Mutation series on an antibody Fv against a DUF5519 family protein

The target is a DUF5519 family protein from Xanthomonadales.

Target sequence: MHALRDTLSRRLRELGVEERAWPGRDDGFASLHFRGKEFAHFHHWSEIDIRLGKDVIKRERLVRAAPSKVHPDRASGSPWFEIALNSTADVDEALRLVKLVVASMERKA

Starting Fv, numbered sequentially along each chain: VH: EVQLVESGGGLVQPGGSLRLSCAASGFTFSYYVMSWVRQAPGKGPEWVANINKDGSTTHYVDSVKGRFTISRDNAKNSLYLQMNSLRAEDTAVYYCARLDPDYYLAAYWGQGTLVTVSS VL: DIQMTQSPSSLSASVGDRVTVTCRASEFIEVRVNWYQQKPGKAPKVLIYATEFEESGVPSRFSGSGSGTDFTLTISSLQPEDFATYYCQQVTKYPWTFGQGTKLEIK

In silico complex, binder last:
């Protein structure tokens, strides 16, 4: 069951985010695009990965709860930040971070 | 430090066989999709085969299907390519590569092992 | 199979120049293109993935763009260490395929 992912996907569509499948994958991967630009993806049925940039990760003082099973060796300087969707609080935080990226992408447009 | 070291290349006659090995270190091997990529002299790279984390799913370029077998031993941190019924067009440097699971990016490559198929 | 056709096949340029390499897919592949740099005697090194994302540690002078069938790698201010051959790769559909390469020579 992927109820939390489905909730997040619906909320992302309301922001104008387009979700695209990668044909032939069955691991839950789907890329996330805003105004034609990819900025995030689901890389698991219940995990979102957001390209925030290392400066935003540092400024927002984001801390990974545990290493992702998809990226167990991800370096601390990576521009990507994973959120496992285990609760509605995780969905809210993922949405908050996506709004930061979308707002930034809107200013640069 | 991520390291991938290929071995097992050499000179072989058409119709012969070779088994390539790739020793992996510096990362959790069983968490990554692995690939073989080859490069003939003076040519660009050619993707050869992929194997998923547990070895249950494989993909091959059509020209090697039925002749080559990709496999892995996660307990030994090793990737293999069994090459049978070798042809002159299989002559290349063979690279072992670790793939990013999200975008299939080959971010880490070994230094390669040369396979020469000649009479 | 999807063919990836690179142009130009070779290019000479001076330090400081803006250099553009293109890659055309034989069918629609959207944005699943990676770019690699290869120096003589070395394995390829990734620069760009998913058309436009720079790999960690890659200088900011490298950028990628494109969608559909037409993709571009740009070096905004060429440096002496950028002498290499550049390859695009599609990973949308098996078999995955590389372009034939663009050899960049520095004048």
């Amino acid at each position: 069951m992927h109820a939390l992912r489905d909730t997040l996907s619906r909320r992302l569509r309301e922001l104008g985010v387009e979700e695209r499948a990668w044909p032939g994958r069955d691991d839950g991967f789907a890329s996330l695009h805003f105004r034609g630009k990819e900025f995030a993806h689901f890389h698991h049925w219940s995990e979102i990965d957001i390209r925030l940039g290392k400066d935003v990760i540092k400024r927002e003082r984001l801390v990974r709860a545990a290493p992702s099973k998809v990226h167990p060796d991800r370096a601390s300087g990576s521009p990507w930040f994973e959120i496992a969707l285990n609760s509605t609080a995780d969905v809210d935080e993922a949405l908050r971070l996506v709004k930061l990226v979308v707002a930034s992408m809107e200013r640069k447009a | 430090e991520v390291q991938l070291v290929e071995s097992g290349g050499g000179l072989v006659q058409p119709g012969g066989s070779l088994r390539l090995s790739c020793a992996a270190s510096g990362f959790t091997f069983s968490y990554y999709v692995m690939s073989w990529v080859r490069q003939a002299p003076g040519k660009g790279p050619e993707w050869v085969a992929n194997i998923n984390k547990d070895g249950s799913t494989t993909h091959y370029v059509d020209s090697v299907k039925g002749r080559f077998t990709i496999s892995r031993d996660n307990a030994k941190n090793s990737l293999y390519l069994q090459m049978n019924s070798l042809r002159a067009e299989d002559t290349a440097v063979y690279y072992c590569a670790r793939l990013d699971p999200d975008y299939y990016l080959a971010a880490y490559w070994g230094q390669g092992t040369l396979v020469t198929v000649s009479s | 199979d999807i063919q990836m056709t690179q142009s130009p096949s070779s290019l000479s340029a001076s330090v400081g120049d803006r250099v553009t390499v293109t890659c055309r897919a034989s069918e629609f592949i959207e944005v699943r293109v990676n770019w690699y740099q290869q120096k003589p005697g070395k394995a390829p090194k990734v620069l760009i993935y998913a058309t436009e994302f720079e790999e960690s540690g890659v200088p900011s002078r490298f950028s990628g763009s494109g969608s559909g069938t037409d993709f571009t790698l740009t070096i905004s201010s060429l440096q002496p260490e950028d002498f290499a051959t550049y390859y695009c790769q599609q990973v949308t559909k098996y078999p995955w395929t590389f372009g034939q390469g663009t050899k960049l020579e520095i004048k």

All structures here are computed models, and every effect on binding is a prediction drawn from them, not a measurement.

Mutant 1. Heavy-chain Y103T is predicted to be strongly deleterious. In the starting design this CDR-H3 tyrosine lies against target Phe29, Glu38, His41 and Trp80, and hydrogen-bonds to Glu38 and His41. With threonine, the Fv cannot be placed reliably on the target. Threonine has a hydroxyl too, but probably lacks the reach and broad surface of the ring. The starting Fv remains the working design.

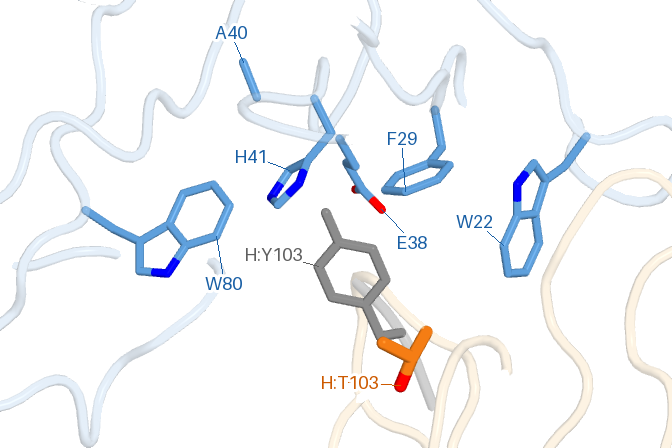
Heavy-chain Y103T, with the old side chain in gray, the new one in orange, and target residues including Phe29, Glu38, His41 and Trp80 in blue. These views use one predicted model apiece and draw its polar contacts as dashes; a bond that most other predictions lack is treated as absent in the text.

Mutant 2. Light-chain I29V and E30D together are predicted to be beneficial. In CDR-L1, position 29 has no stable target contact before or after, and the shorter Asp30 keeps the salt bridge that glutamate makes to target Arg20. The contacts do not explain the gain or assign it to either mutation. Both enter the working design.

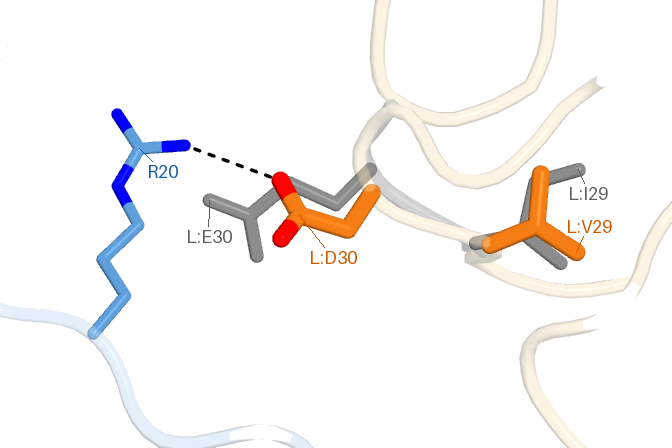
Light-chain I29V and E30D beside target Arg20.

Mutant 3. With heavy-chain R98I and D102L plus light-chain D30L, the modelled interface deteriorates sharply, and no dependable binding mode emerges. Heavy-chain Asp102 in CDR-H3 normally hydrogen-bonds to target His41, His43 and His71, while light-chain Asp30 pairs with target Arg20. A leucine side chain can do neither job. Heavy-chain Arg98 has no consistent contact to lose, though its replacement may also contribute. The mutant is discarded.

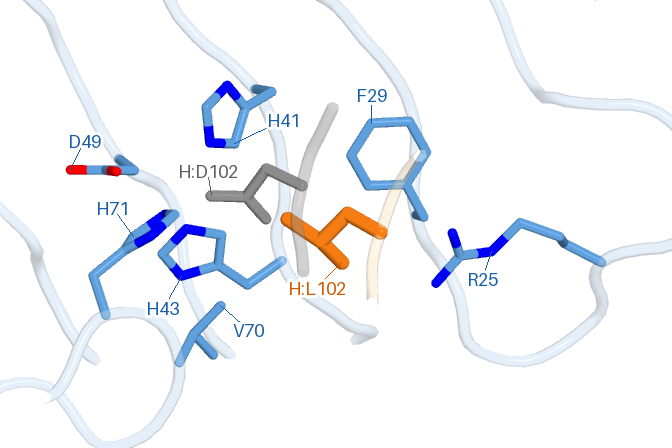
Heavy-chain D102L among target Arg25, His41, His43, Asp49 and His71.

Mutant 4. Heavy-chain D100E is predicted to be highly deleterious. This CDR-H3 aspartate only grazes target His71, and glutamate makes no lasting contact. Nearby, heavy-chain Asp102 loses its packing against target His43. Since the charge is unchanged, the extra methylene may disturb the shape of the loop. Aspartate stays.

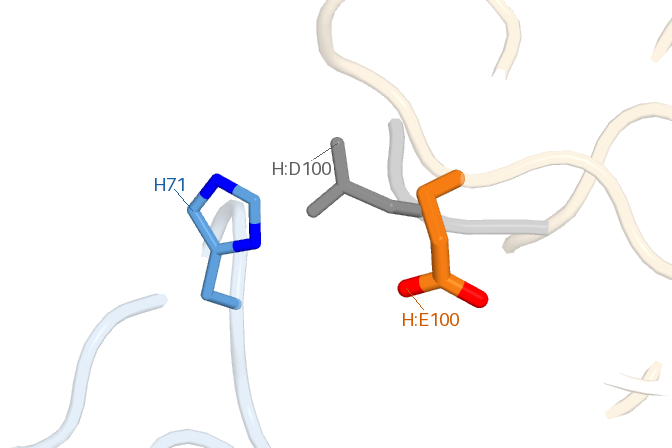
Heavy-chain D100E near target His71.

Mutant 5. Combining heavy-chain Y31V and Y103W with light-chain F53W makes the modelled interface deteriorate severely. Heavy-chain Val31 and light-chain Trp53 keep their predecessors' partners, but heavy-chain Trp103 loses the packing against target Trp80 and the hydrogen bonds to Glu38 and His41. Heavy-chain Tyr104 and light-chain Val91 also come away from target Trp22, and light-chain Arg32 no longer bonds to target Ser31. The bulkier indoles may shift how the Fv sits. None of the mutations is kept.

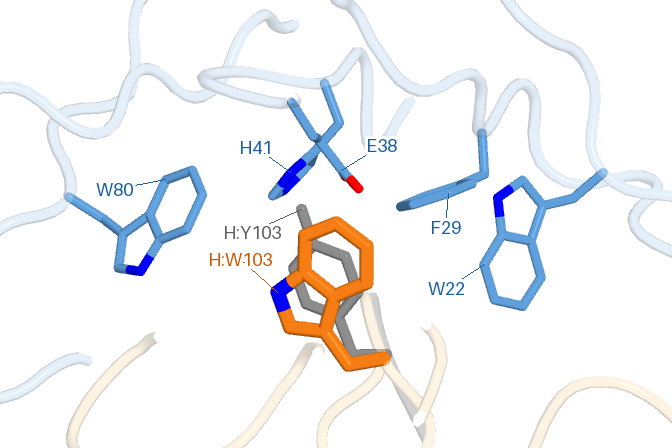
Heavy-chain Y103W with target Trp22, Phe29, Glu38, His41 and Trp80.

Mutant 6. Heavy-chain Y31I is predicted to be neutral. Isoleucine rests against target Pro72 as tyrosine does, suggesting that this CDR-H1 contact needs no aromatic ring. The working design is unchanged.

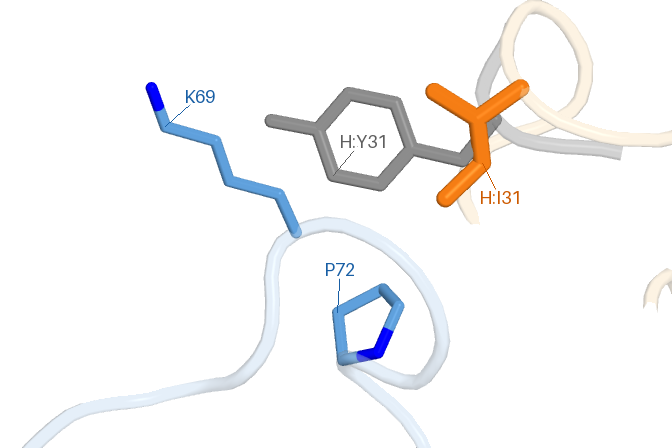
Heavy-chain Y31I next to target Lys69 and Pro72.

Mutant 7. Heavy-chain R98Y with light-chain Y49F and F53M is predicted to be strongly deleterious. Light-chain framework position 49 loses its hydroxyl and its hydrogen bond to target Trp80. In CDR-L2, Met53 keeps phenylalanine's contacts with target Glu38 and Trp80 but not Arg51. Heavy-chain position 98 still has no stable contact, while other CDR-H3 residues lose packing against target His43, Trp80 and Trp22. New contacts, including those of heavy-chain Thr28 with target Pro72 and Asp73, apparently fail to compensate, and the set is dropped.

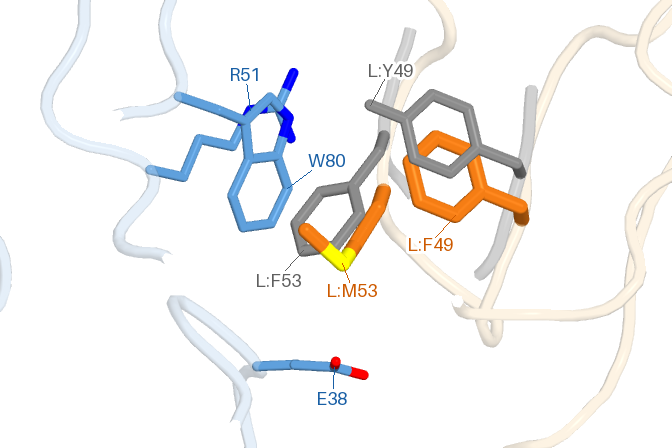
Light-chain Y49F and F53M with target Glu38, Arg51 and Trp80.

Mutant 8. Under heavy-chain F27L and Y31I plus light-chain F53S, the modelled interface deteriorates greatly, leaving no trustworthy placement. Y31I is neutral alone, so suspicion falls on the others. Serine is unlikely to cover target Glu38, Arg51 and Trp80 as light-chain Phe53 does. Heavy-chain Phe27 only brushes target Asp73 but may support CDR-H1. The working design stands.

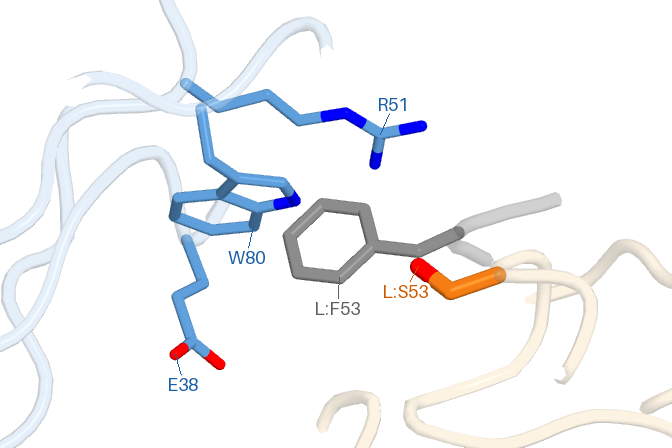
Light-chain F53S facing target Glu38, Arg51 and Trp80.

Mutant 9. With light-chain T92Y, the modelled interface improves. Threonine at this CDR-L3 position scarcely reaches target Trp22 and Pro23, whereas tyrosine packs against Pro23 and makes a backbone hydrogen bond to Trp22. Aromatic rings pair well with proline, and that contact may steady the backbone for bonding. The mutation is carried forward.

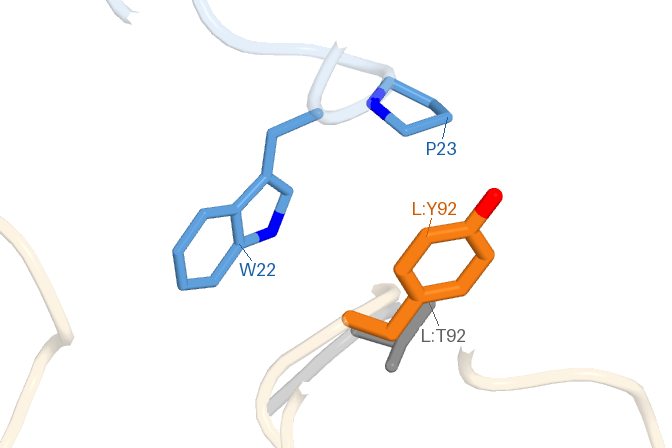
Light-chain T92Y alongside target Trp22 and Pro23.

Mutant 10. Heavy-chain T28G and Y104H with light-chain R32I are predicted to be severely deleterious, and the bound arrangement becomes uncertain. In the working design, light-chain Arg32 of CDR-L1 lies against target Trp22, hydrogen-bonds to Ser31 and forms a salt bridge with Glu38. Isoleucine cannot supply those polar interactions. Heavy-chain Tyr104 engages target Trp22 and Arg25, while heavy-chain Thr28 is marginal. The cost cannot be divided among the mutations, and all are rejected.

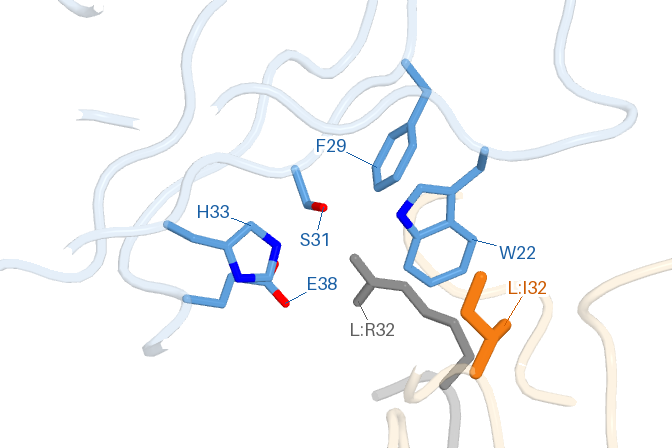
Light-chain R32I with target Trp22, Ser31 and Glu38.

Mutant 11. Heavy-chain Y31S with light-chain E52S and Y92N is predicted to be deleterious. Heavy-chain Ser31 still meets target Pro72. In the light chain, Ser52 forfeits the CDR-L2 salt bridge to target Lys37, and Asn92 keeps contact with target Pro23 but loses the backbone bond to Trp22. Salt bridges also disappear between light-chain Arg32 and target Glu38, and between heavy-chain Asp102 and target Arg74. Weaker charge pairing may contribute. The mutant is set aside.

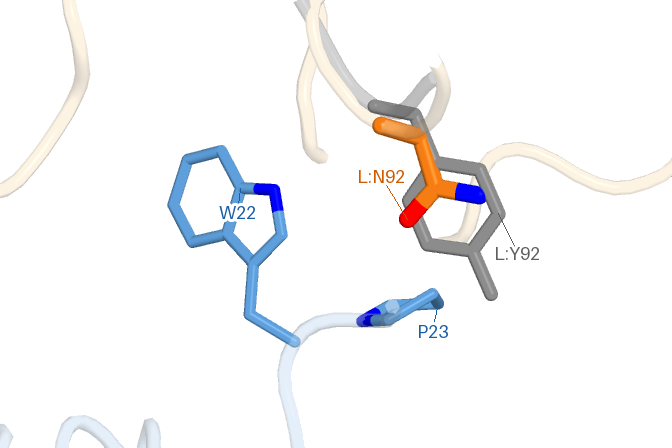
Light-chain Y92N near target Trp22 and Pro23.

Mutant 12. When heavy-chain Y104F joins light-chain Y49N and F53V, the modelled interface deteriorates sharply. Heavy-chain Phe104 still packs against target Trp22 and Arg25 but, lacking the hydroxyl, loses the hydrogen bond to Arg25. Light-chain Asn49 and Val53 both lose steady contact, probably being too short to reach the patch around target Trp80. Nothing is retained.

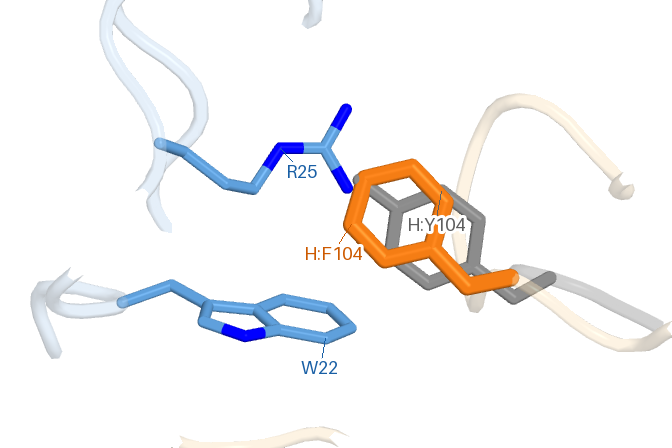
Heavy-chain Y104F with target Trp22 and Arg25.

Mutant 13. Heavy-chain D102L paired with light-chain V31Y is predicted to be highly deleterious. Leucine keeps the backbone bond to target Arg25 and packs broadly, but gives up the hydrogen bonds to target His41, His43 and His71 and the salt bridge to Arg74. Neighbouring heavy-chain Pro101 leaves target Val70 and His71. Light-chain Tyr31 gains packing against target His33 and a bond to the Gly36 backbone. Added packing seems a poor substitute for a carboxylate among histidines, although D102L is not tested alone. The pair is discarded.

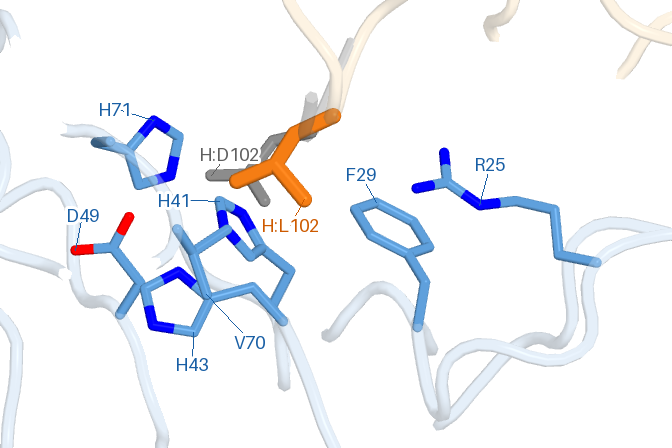
Heavy-chain D102L with target Phe29, His41, His43, Val70 and His71.

Mutant 14. On its own, heavy-chain Y31S is predicted to be neutral. Serine preserves the contact with target Pro72, and heavy-chain Thr28 gains hydrogen bonding to target Asp73 without an overall benefit. Side-chain size appears to matter little here. The working design keeps tyrosine.

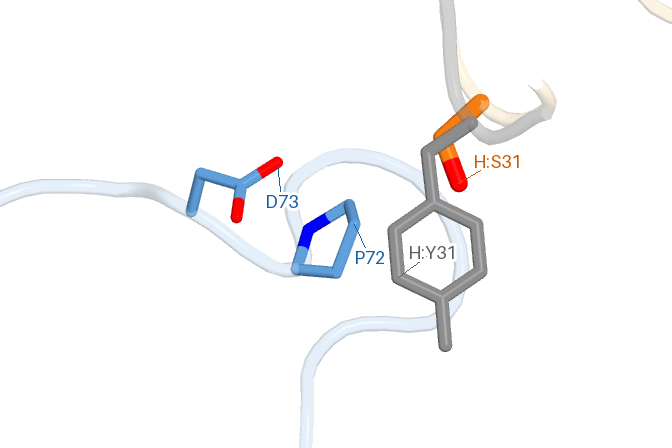
Heavy-chain Y31S beside target Pro72 and Asp73.

Mutant 15. With light-chain Y92N and K93S, the modelled interface deteriorates. Position 93 has no stable contact in either form. As in mutant 11, Asn92 loses the backbone bond to target Trp22, and light-chain Arg32 trades its salt bridge with target Glu38 for a bond to the backbone of target Ala21. The recurrence points to Y92N without isolating it. Neither mutation is adopted.

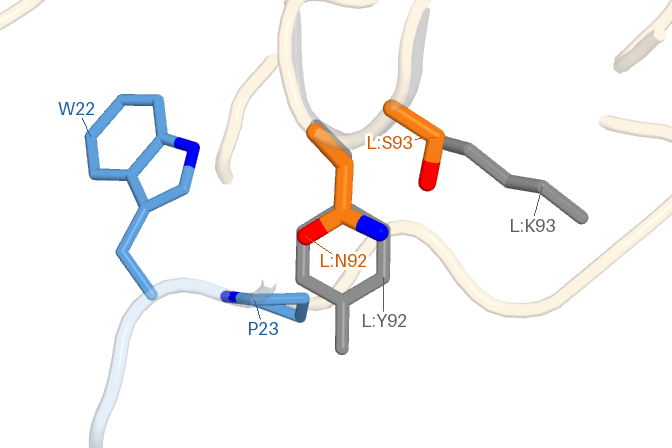
Light-chain Y92N and K93S by target Trp22 and Pro23.

Mutant 16. Heavy-chain Y31S and L105N with light-chain E55D are predicted to be beneficial. Heavy-chain Ser31 stays against target Pro72, and the other mutated positions, in CDR-H3 and CDR-L2, have no steady contact before or after. Heavy-chain Thr28 gains packing against target Pro72 and a backbone bond to Asp73, while heavy-chain Asp102 loses packing against target His71 and its bridge to Arg74. Because Y31S alone is neutral, the other mutations or the combination probably matter, but the contacts do not show how. All three join the working design.

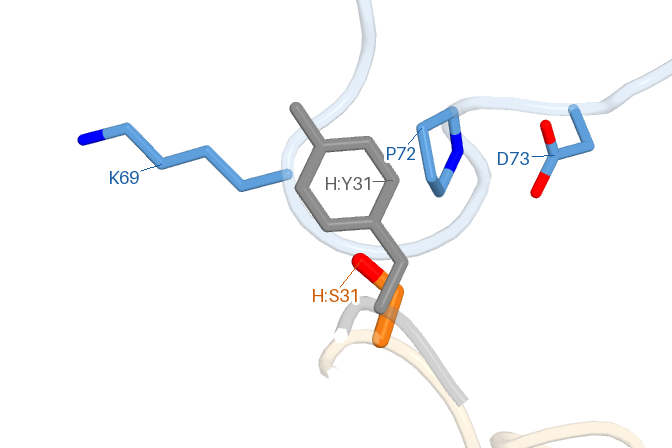
Heavy-chain Y31S with target Lys69, Pro72 and Asp73.

Mutant 17. Heavy-chain Y103L with light-chain Y49N is predicted to be strongly deleterious. Leucine merely grazes target Trp22, abandoning tyrosine's contacts with target Phe29, Glu38, His41 and Trp80. Light-chain Asn49 loses the hydrogen bond to target Trp80. As in mutants 1 and 5, heavy-chain position 103 seems to need both ring and hydroxyl. The mutations are rejected.

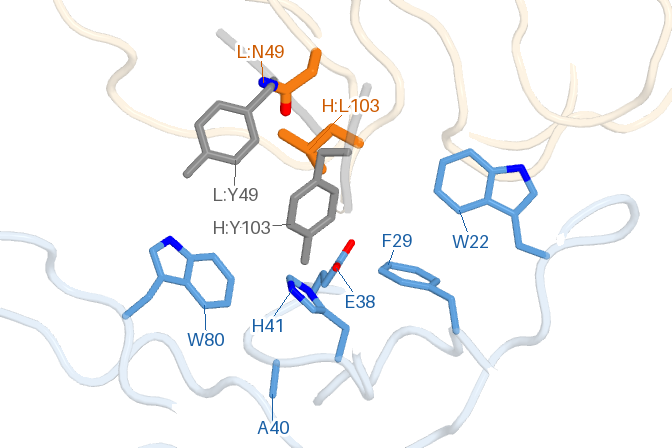
Heavy-chain Y103L and light-chain Y49N with target Trp22, Phe29, Glu38, His41 and Trp80.

The best design is mutant 16, which carries heavy-chain Y31S and L105N and light-chain I29V, E30D, E55D and T92Y. Its interface is modelled with confidence and is predicted to be far better than that of the starting Fv.

Final sequence: VH: EVQLVESGGGLVQPGGSLRLSCAASGFTFSSYVMSWVRQAPGKGPEWVANINKDGSTTHYVDSVKGRFTISRDNAKNSLYLQMNSLRAEDTAVYYCARLDPDYYNAAYWGQGTLVTVSS VL: DIQMTQSPSSLSASVGDRVTVTCRASEFVDVRVNWYQQKPGKAPKVLIYATEFEDSGVPSRFSGSGSGTDFTLTISSLQPEDFATYYCQQVYKYPWTFGQGTKLEIK

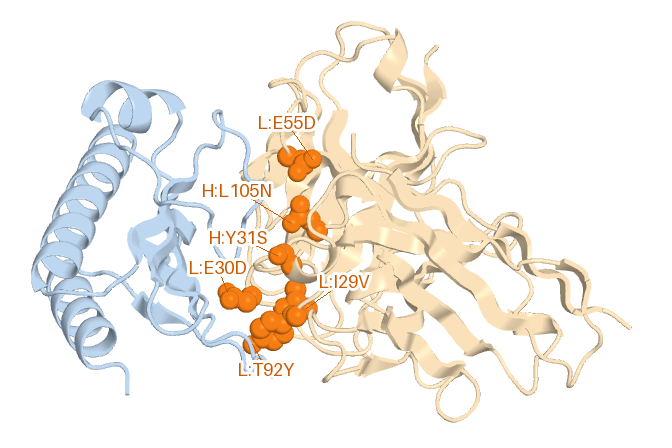
The final complex, with the target in pale blue, the Fv in pale orange, and side chains that differ from the start as orange spheres.

Against this target, the predictions favor an interface centred on heavy-chain CDR-H3. Asp102 offers a carboxylate to target His41, His43 and His71, despite the like charge of target Asp49 nearby. Heavy-chain Tyr103 supplies a ring for target Phe29 and Trp80 and hydrogen bonds for Glu38 and His41, while heavy-chain Pro101 and Tyr104 hold target Arg25.

In the light chain, they favor Tyr49 and Phe53 around target Trp80, a positive Arg32 opposite target Glu38, acids at positions 30 and 52 facing target Arg20 and Lys37, and Tyr92 against target Pro23. Of these light-chain preferences, only Tyr92 is isolated by a single mutation.

Heavy-chain position 31 tolerates small or aliphatic side chains, and changes at loop positions without direct contacts can accompany predicted gains. The predictions argue against lengthening heavy-chain Asp100, replacing the central aromatic residues, removing their hydrogen-bonding hydroxyls, or exchanging charged contacts for hydrophobic ones.